Target, the Cupin 2 conserved barrel domain-containing protein from Dietzia timorensis: MEQNASSDNEGAAEWALIDSLGSAHPGGSTSKGVPEVKLLDVREGVRIIRIAFRAGDVMASHKAPGPIVILGQTGEVDVRIGNEGDPEAGDVTLRPGSALHIDSGKVHSLFANGPATVTLLLLTGT
Starting binder, a nanobody (VHH): QVQLVESGGGLVQVGGSLRLSCVVSGSDFSDTRVGWYRQAPGKRREMVADIIFDWLIQYAGSVKGRFTISRDNAKKTSYLQMNNVKPEDTGVYYCRLQFRDTYWGQGTQVTVSS

Folding the sequences together gives this model.
């Protein structure tokens, strides 16, 4: 089950097991300061993404096209939500066993002081 | 059955521009991660730019501000616009598609000359 078929049969199965949620940054990337982002699965209504950080990696401020849920898998990730002056702005340290829900279009950034991995669920609503 | 075909490589003068294209067939495209990687002689393959459906775009520091990645989902095509090219941009440029599995194109040569 570790390697799914790469055929045109995507979406045919009624269920799938998603492994490797806690896998560390593979170390082979040449992109300094940028975490490894891997699309693990695409289902109706959700995209399942692993983000693996080396120490010091930053996912710069951006917005998601839908609501997101970020699940801590290993290590700690600091999440900044909102801009300066936003009364709804916040800072959260995401750890294993914690989840963070962020509304669609809300600006956020992620930073890892040490190695860390999170799972991001992008909710597409359709 | 998934195929990635790069095109648009060639000879370009320092400071010039070049646009690479990657056409994908045999797979859905809209919900995928598409990237461009390059390999210079004697060096390891490195990420240049990456676009993850309509969510996130990432660039290597060495090309930020000079290169732009984009995608046209209707044409199942990714583009890499290379502006203000430098000699260190010389290499073979590969398209990469990631869904559950990873697929690579055959590469297109870019040579920057003075």

The site covers one face of the target's strands (V37 to V42, R47, I49, M59, I68, L120, L122) plus nearby loops (S29 to S31, V34, P35, A60 and H62 to P65). It is mostly greasy, with two charged spots, D41 and R47. Everything said here about structure or binding, outcomes included, comes from computation, and none of it has been measured. Binder numbering simply runs along the chain.

In the starting model, the binder's CDR2 does much of the work. I52 sits against the target's V37, F53 against L39, R47 and L122, and W55 reaches into the patch formed by I49, H62, A64, P65 and L120. In CDR1, D31 forms a salt bridge with the target's R47, and R33 hydrogen-bonds to the backbone of V37. In CDR3, F99 touches V42 and R100 forms a salt bridge with D41. This is the first reference, and each mutant below is compared with the reference of the moment.

Start with I52→L in CDR2. Our model estimated that this mutation boosted binding, by a large margin, so L52 is in the reference from here on. I52 rested on the target's V37, while L52 lies against L39 and I49 instead. W55 also gains a hydrogen bond to the backbone of K63, though it loses its contact with I49. Leucine is as greasy as isoleucine but differently branched, which probably lets it reach different neighbours on this surface.

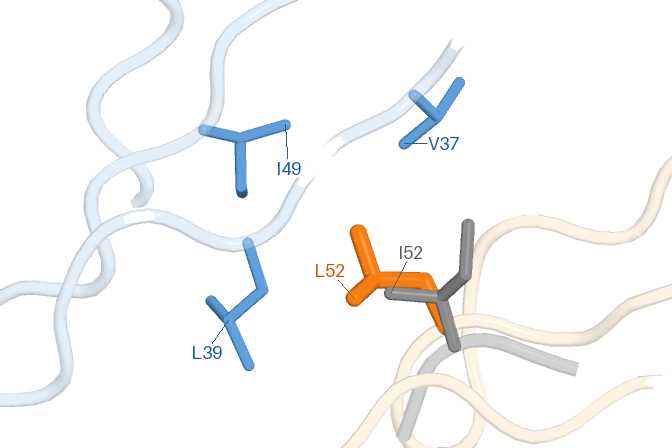
Close-up of I52→L with the target's V37, L39 and I49 in blue, the old side chain in gray and the new one in orange. Each close-up shows one of several predicted models, with close polar atoms joined by dashes; some don't hold up in repeat predictions, and the text doesn't count them.

Next, W55→V, also in CDR2. Computed against the reference, the predicted outcome is strongly negative for binding, and the reference stays put. W55 covers the target's K63, A64, P65, L120 and L122 and hydrogen-bonds to the K63 backbone. With V55 the model can't settle on a pose it trusts, so there are no new contacts to read. Valine is probably too small to fill the space of a tryptophan, and its side chain can't hydrogen-bond.

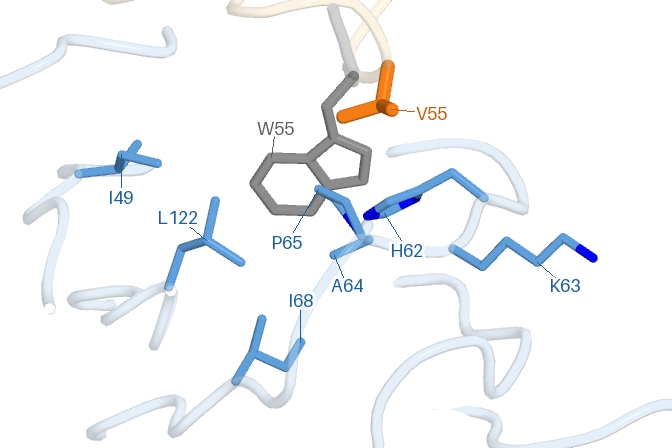
Close-up of W55→V with the target's I49, H62, K63, A64, P65, I68 and L122.

Now F53→D. In this model, the mutation appears to leave the binder worse at binding the target, so F53 remains. F53 lies over the target's L39, R47 and L122. D53 picks up a salt bridge with R47 but gives up the two leucines, and W55 loses its hydrogen bond to K63. The likely reading is that one new charge pair doesn't pay for the lost greasy contact.

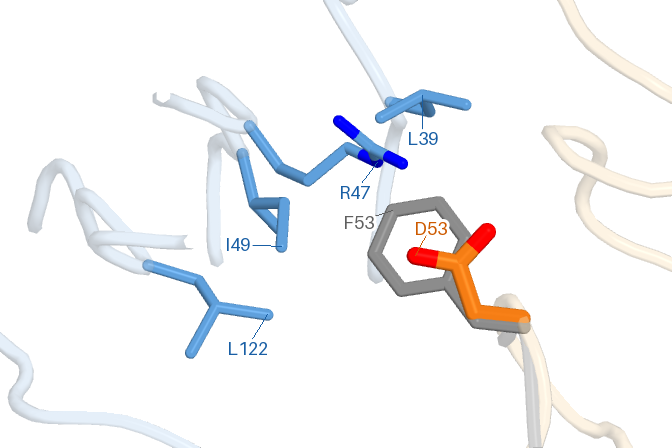
Close-up of F53→D with the target's L39, R47, I49 and L122.

The next mutant carries four mutations: F53→W, F99→I, R100→Y and Y103→G. Our model estimated that the set diminished binding, by a large margin, and the reference is unchanged. F53 and F99 both cover greasy target residues, R100 pairs with the target's D41, and Y103 has no steady contact. The mutant gets no reliable pose. Losing the positive charge of R100 may hurt, but nothing here separates the four.

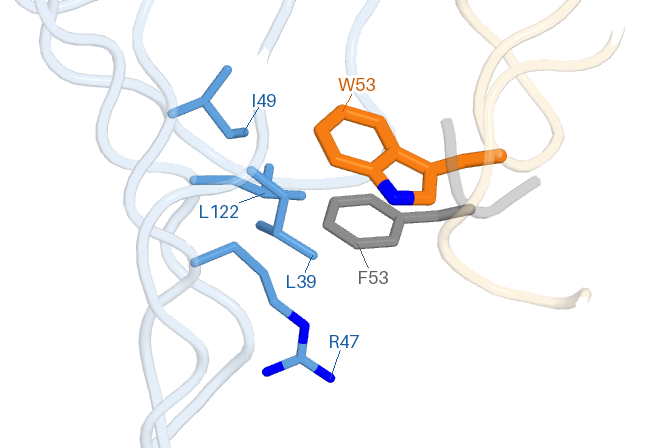
Close-up of F53→W with the target's L39, R47, I49 and L122.

Another quadruple: R33→V, L52→F, W55→Q and F99→P. Computed against the reference, it comes out strongly negative for predicted binding, and none of it is kept. The mutations hit R33's hydrogen bond to the V37 backbone, L52's contacts with L39 and I49, W55's broad patch and F99's contacts with L39 and V42. Again the model offers no dependable placement. W55→Q probably contributes, since glutamine lacks the aromatic surface, but the shares can't be divided.

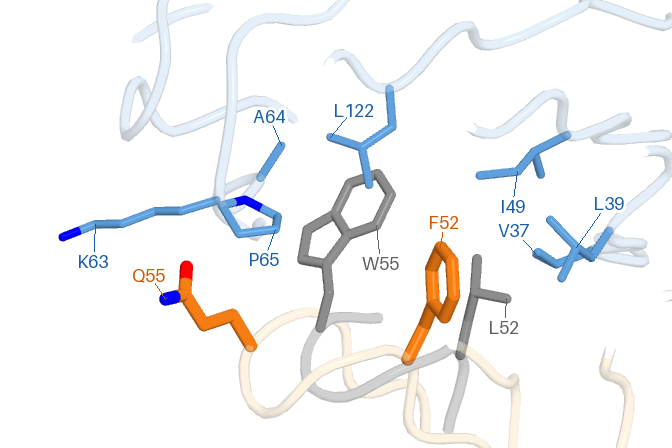
Close-up of W55→Q and L52→F with the target's V37, L39, I49, K63, A64, P65 and L122.

R33→D, on its own in CDR1. In this model, the mutation appears to leave the binder far worse at binding the target, and R33 stays. R33 touches the target's V37 and hydrogen-bonds to its backbone. With D33 the predicted complex is too uncertain to interpret. Aspartate is shorter and reverses the charge, so it is probably a poor stand-in for arginine here.

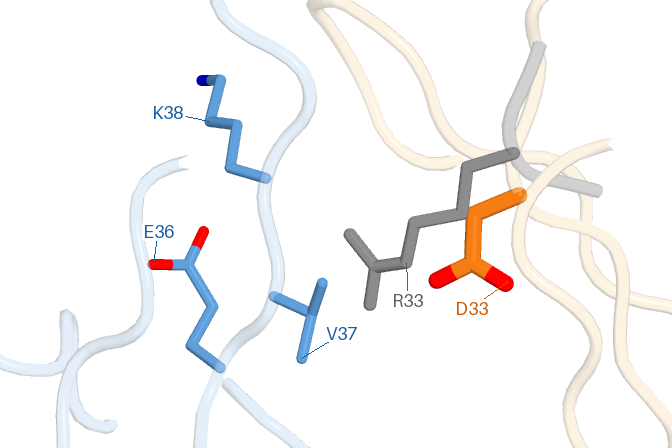
Close-up of R33→D with the target's E36, V37 and K38.

Then D31→G, T32→L, R33→K and L52→V together. Our model estimated that this combination diminished binding, again by a large margin, so the reference doesn't move. G31 loses the salt bridge with the target's R47, and V52 makes only fleeting contact where L52 sat firmly on L39 and I49. L32 adds little, while K33 keeps the hydrogen bond to the V37 backbone. Glycine has no side chain to replace D31's charge, which may be part of the loss, but the four mutations came as a package.

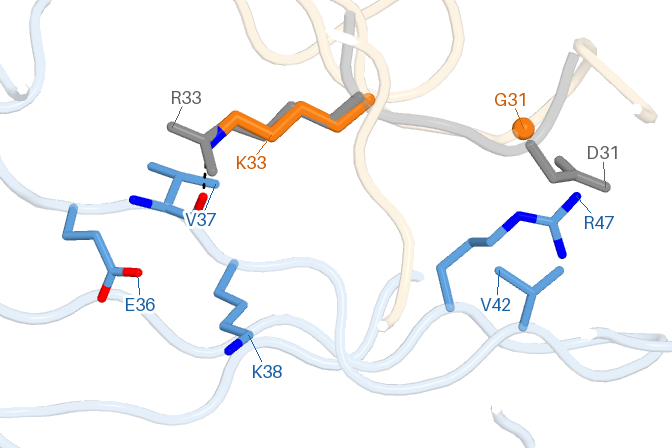
Close-up of R33→K and D31→G with the target's E36, V37, K38, V42 and R47.

Back to position 53 with F53→A. Computed against the reference, the predicted outcome is negative for binding, and F53 is retained. A53 gives up the target's L39 and L122 and only grazes R47. The backbone of the binder's M47 gains a hydrogen bond to S31, but that doesn't rescue the prediction. Alanine is probably just too small to cover this patch.

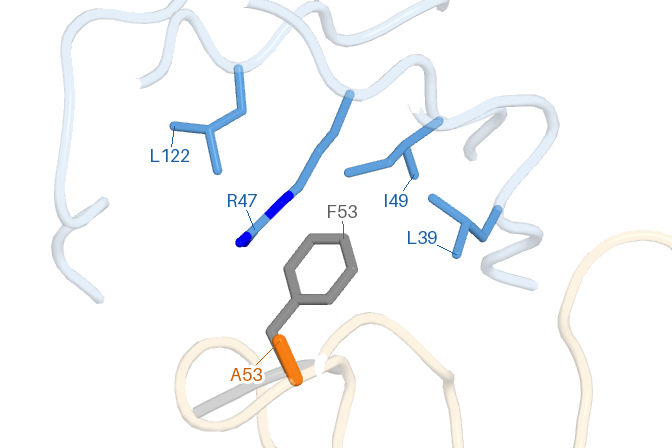
Close-up of F53→A with the target's L39, R47, I49 and L122.

R33→K by itself. In this model, the mutation appears to leave the binder better at binding the target, and K33 joins L52 in the reference. Like R33, K33 is positively charged and hydrogen-bonds to the backbone of the target's V37, but it gives up the steady side-chain contact with V37. The listed contacts don't explain the improvement.

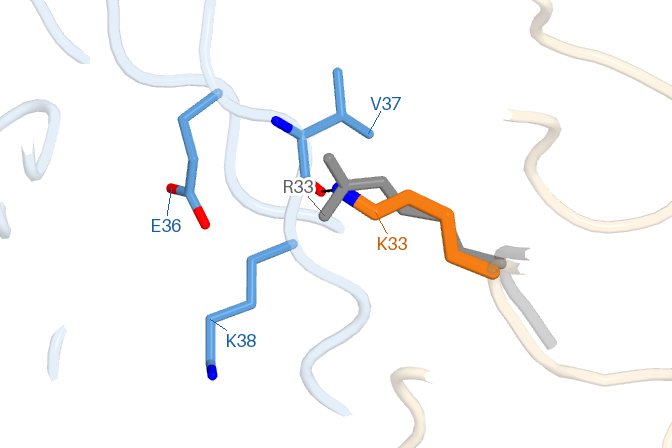
Close-up of R33→K with the target's E36, V37 and K38.

Four at once: D31→N, F53→S, W55→V and Q58→L. Our model estimated that the set diminished binding, by a large margin, and the reference holds. It removes D31's charge opposite the target's R47, the aromatic rings at 53 and 55, and Q58's hydrogen bond to the P35 backbone. No trustworthy pose comes back. W55→V was already strongly unfavorable in the earlier background, so it probably matters here too, though the other three can't be judged.

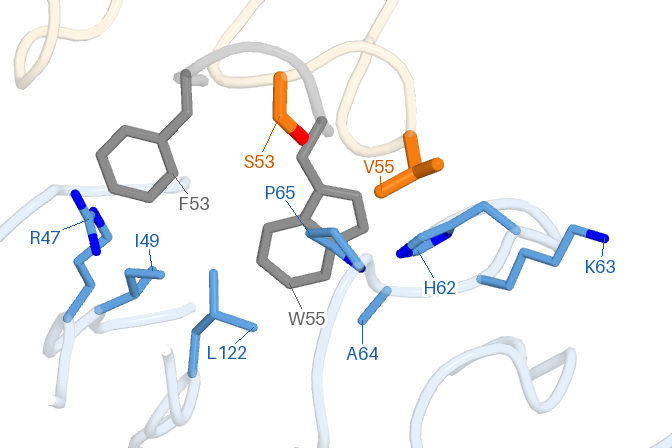
Close-up of W55→V and F53→S, with the mutant laid onto the earlier design's pose, showing the target's R47, I49, H62, K63, A64, P65 and L122.

F53→Y alone. Computed against the reference, it is flat for predicted binding, so F53 stays for now. Y53 keeps the target's L39 and R47, adds a hydrogen bond to R47 and drops L122. Around it, W55 gains I49 and I68 and L56 gains I49, while Q98 loses its hydrogen bond to the L39 backbone. Tyrosine keeps the aromatic ring, and the gains and losses may roughly cancel.

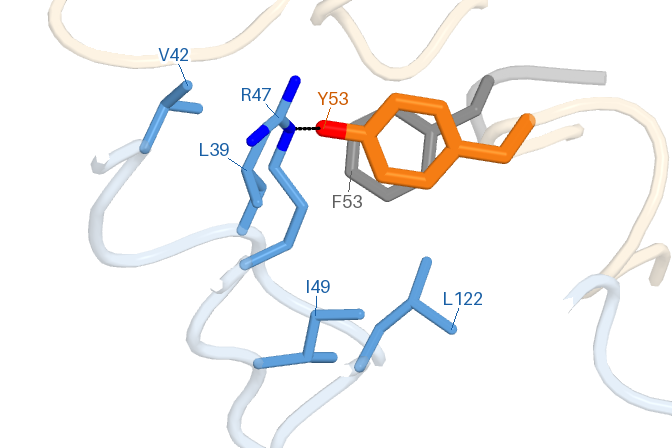
Close-up of F53→Y with the target's L39, V42, R47, I49 and L122.

D28→G, L56→G, F99→A and R100→K come next. In this model, the group appears to leave the binder far worse at binding the target, and it is dropped. G56 loses L56's contacts with V37, M59 and H62, A99 only skims L39, and K100 no longer pairs with D41. D28 had no steady contact anyway. The whole binder also shifts on the target. Swapping large side chains for tiny ones probably costs greasy contact, but no single mutation can be blamed.

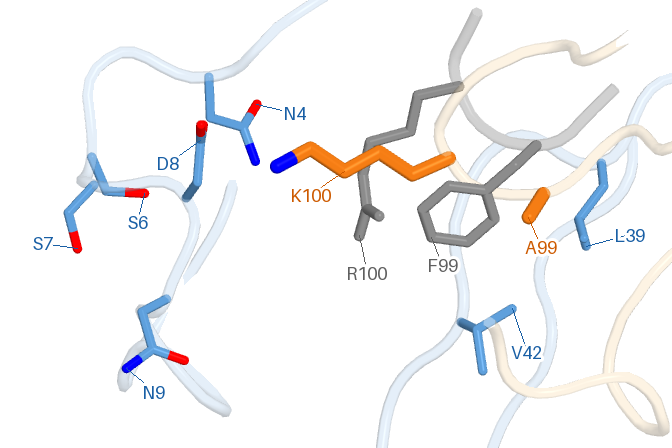
Close-up of R100→K and F99→A with the target's N4, S6, S7, D8, N9, L39 and V42.

D101→G in CDR3. Our model estimated that this mutation did not meaningfully change binding, and D101 stays. Neither residue has a steady contact with the target, which fits the flat result. The one listed difference is Q98 picking up contact with the target's K38.

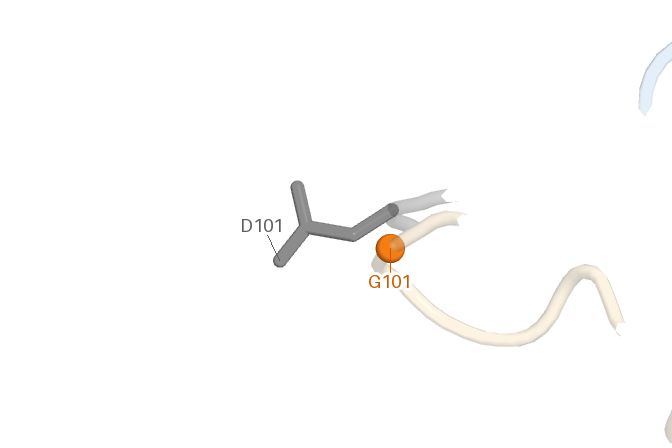
Close-up of D101→G, where no target residue is close enough to be drawn.

D31→P. Computed against the reference, the predicted outcome is negative for binding, so D31 remains. P31 still touches the target's V42 but loses the salt bridge with R47. Proline has no charge to offer, which is the likely reason.

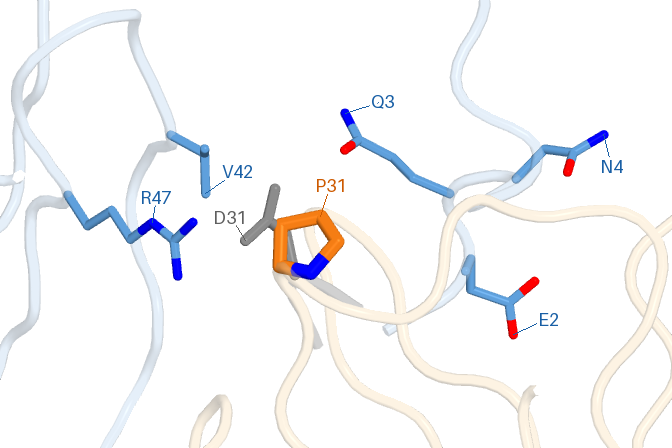
Close-up of D31→P with the target's E2, Q3, N4, V42 and R47.

Now D28→T, S30→R, F53→Y and T102→D. In this model, the combination appears to leave the binder better at binding the target, and all four enter the reference. Y53 makes the same contacts as in the single mutant, including the hydrogen bond to R47, and W55 and L56 again gain I49. T28, R30 and D102 have no steady contact with the target. Since F53→Y was flat alone, the contacts don't show where the gain comes from.

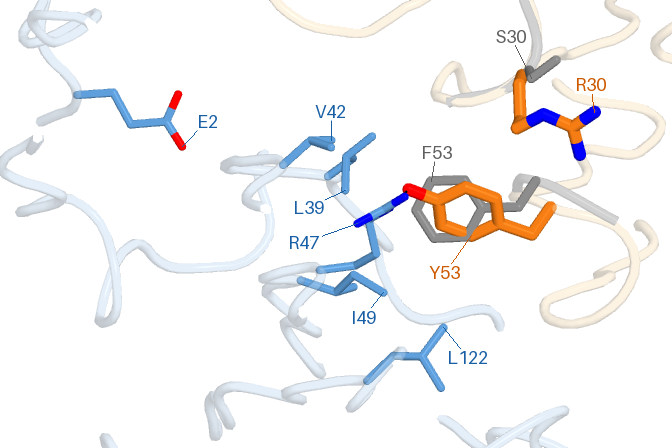
Close-up of F53→Y and S30→R with the target's E2, L39, V42, R47, I49 and L122.

Q58→M, at the edge of CDR2. Our model estimated that this mutation diminished binding, by a large margin, and Q58 stays. Q58 touches the target's V34 and P35 and hydrogen-bonds to the P35 backbone. M58 keeps V34 and adds V37, but that hydrogen bond is gone. Nearby, W55 loses I49 and I68, and L56 loses I49. Methionine's greasy side chain probably can't replace the polar contact.

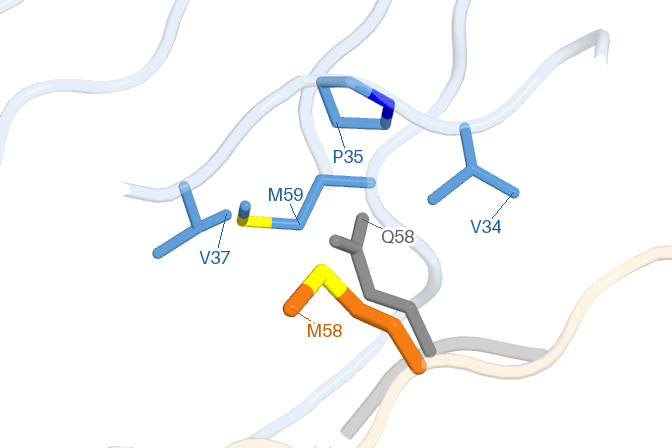
Close-up of Q58→M with the target's V34, P35, V37 and M59.

The overall best is therefore the reference with D28→T, S30→R, K33, L52, Y53 and T102→D, predicted to bind far better than the starting binder: QVQLVESGGGLVQVGGSLRLSCVVSGSTFRDTKVGWYRQAPGKRREMVADILYDWLIQYAGSVKGRFTISRDNAKKTSYLQMNNVKPEDTGVYYCRLQFRDDYWGQGTQVTVSS

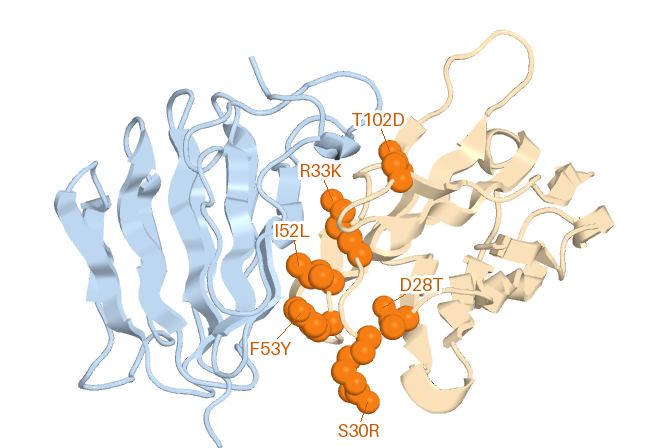
The whole final complex, with the target in pale blue, the binder in pale orange and the side chains that differ from the start as orange spheres.

So what does this target want? The predictions favor a greasy, aromatic CDR2 with a few well-placed polar and charged groups around it. Keep tryptophan at 55, over the patch from H62 to P65 and the nearby I49, I68, L120 and L122, because valine alone was strongly unfavorable. Use leucine at 52, against L39 and I49. Position 53 wants an aromatic ring: phenylalanine and tyrosine score alike, while alanine and aspartate are worse. Tryptophan there was only tried in a group, so it stays open.

Among the polar positions, keep glutamine at 58 for the P35 backbone, aspartate at 31 for R47, and a positive charge at 33, with lysine favored over arginine. Avoid aspartate at 33, proline at 31 and methionine at 58. F99 and R100 look worth keeping for their contacts with L39, V42 and D41, and so does L56, but their replacements were only tested in groups, so that advice is more tentative. D101 seems tolerant, at least of glycine.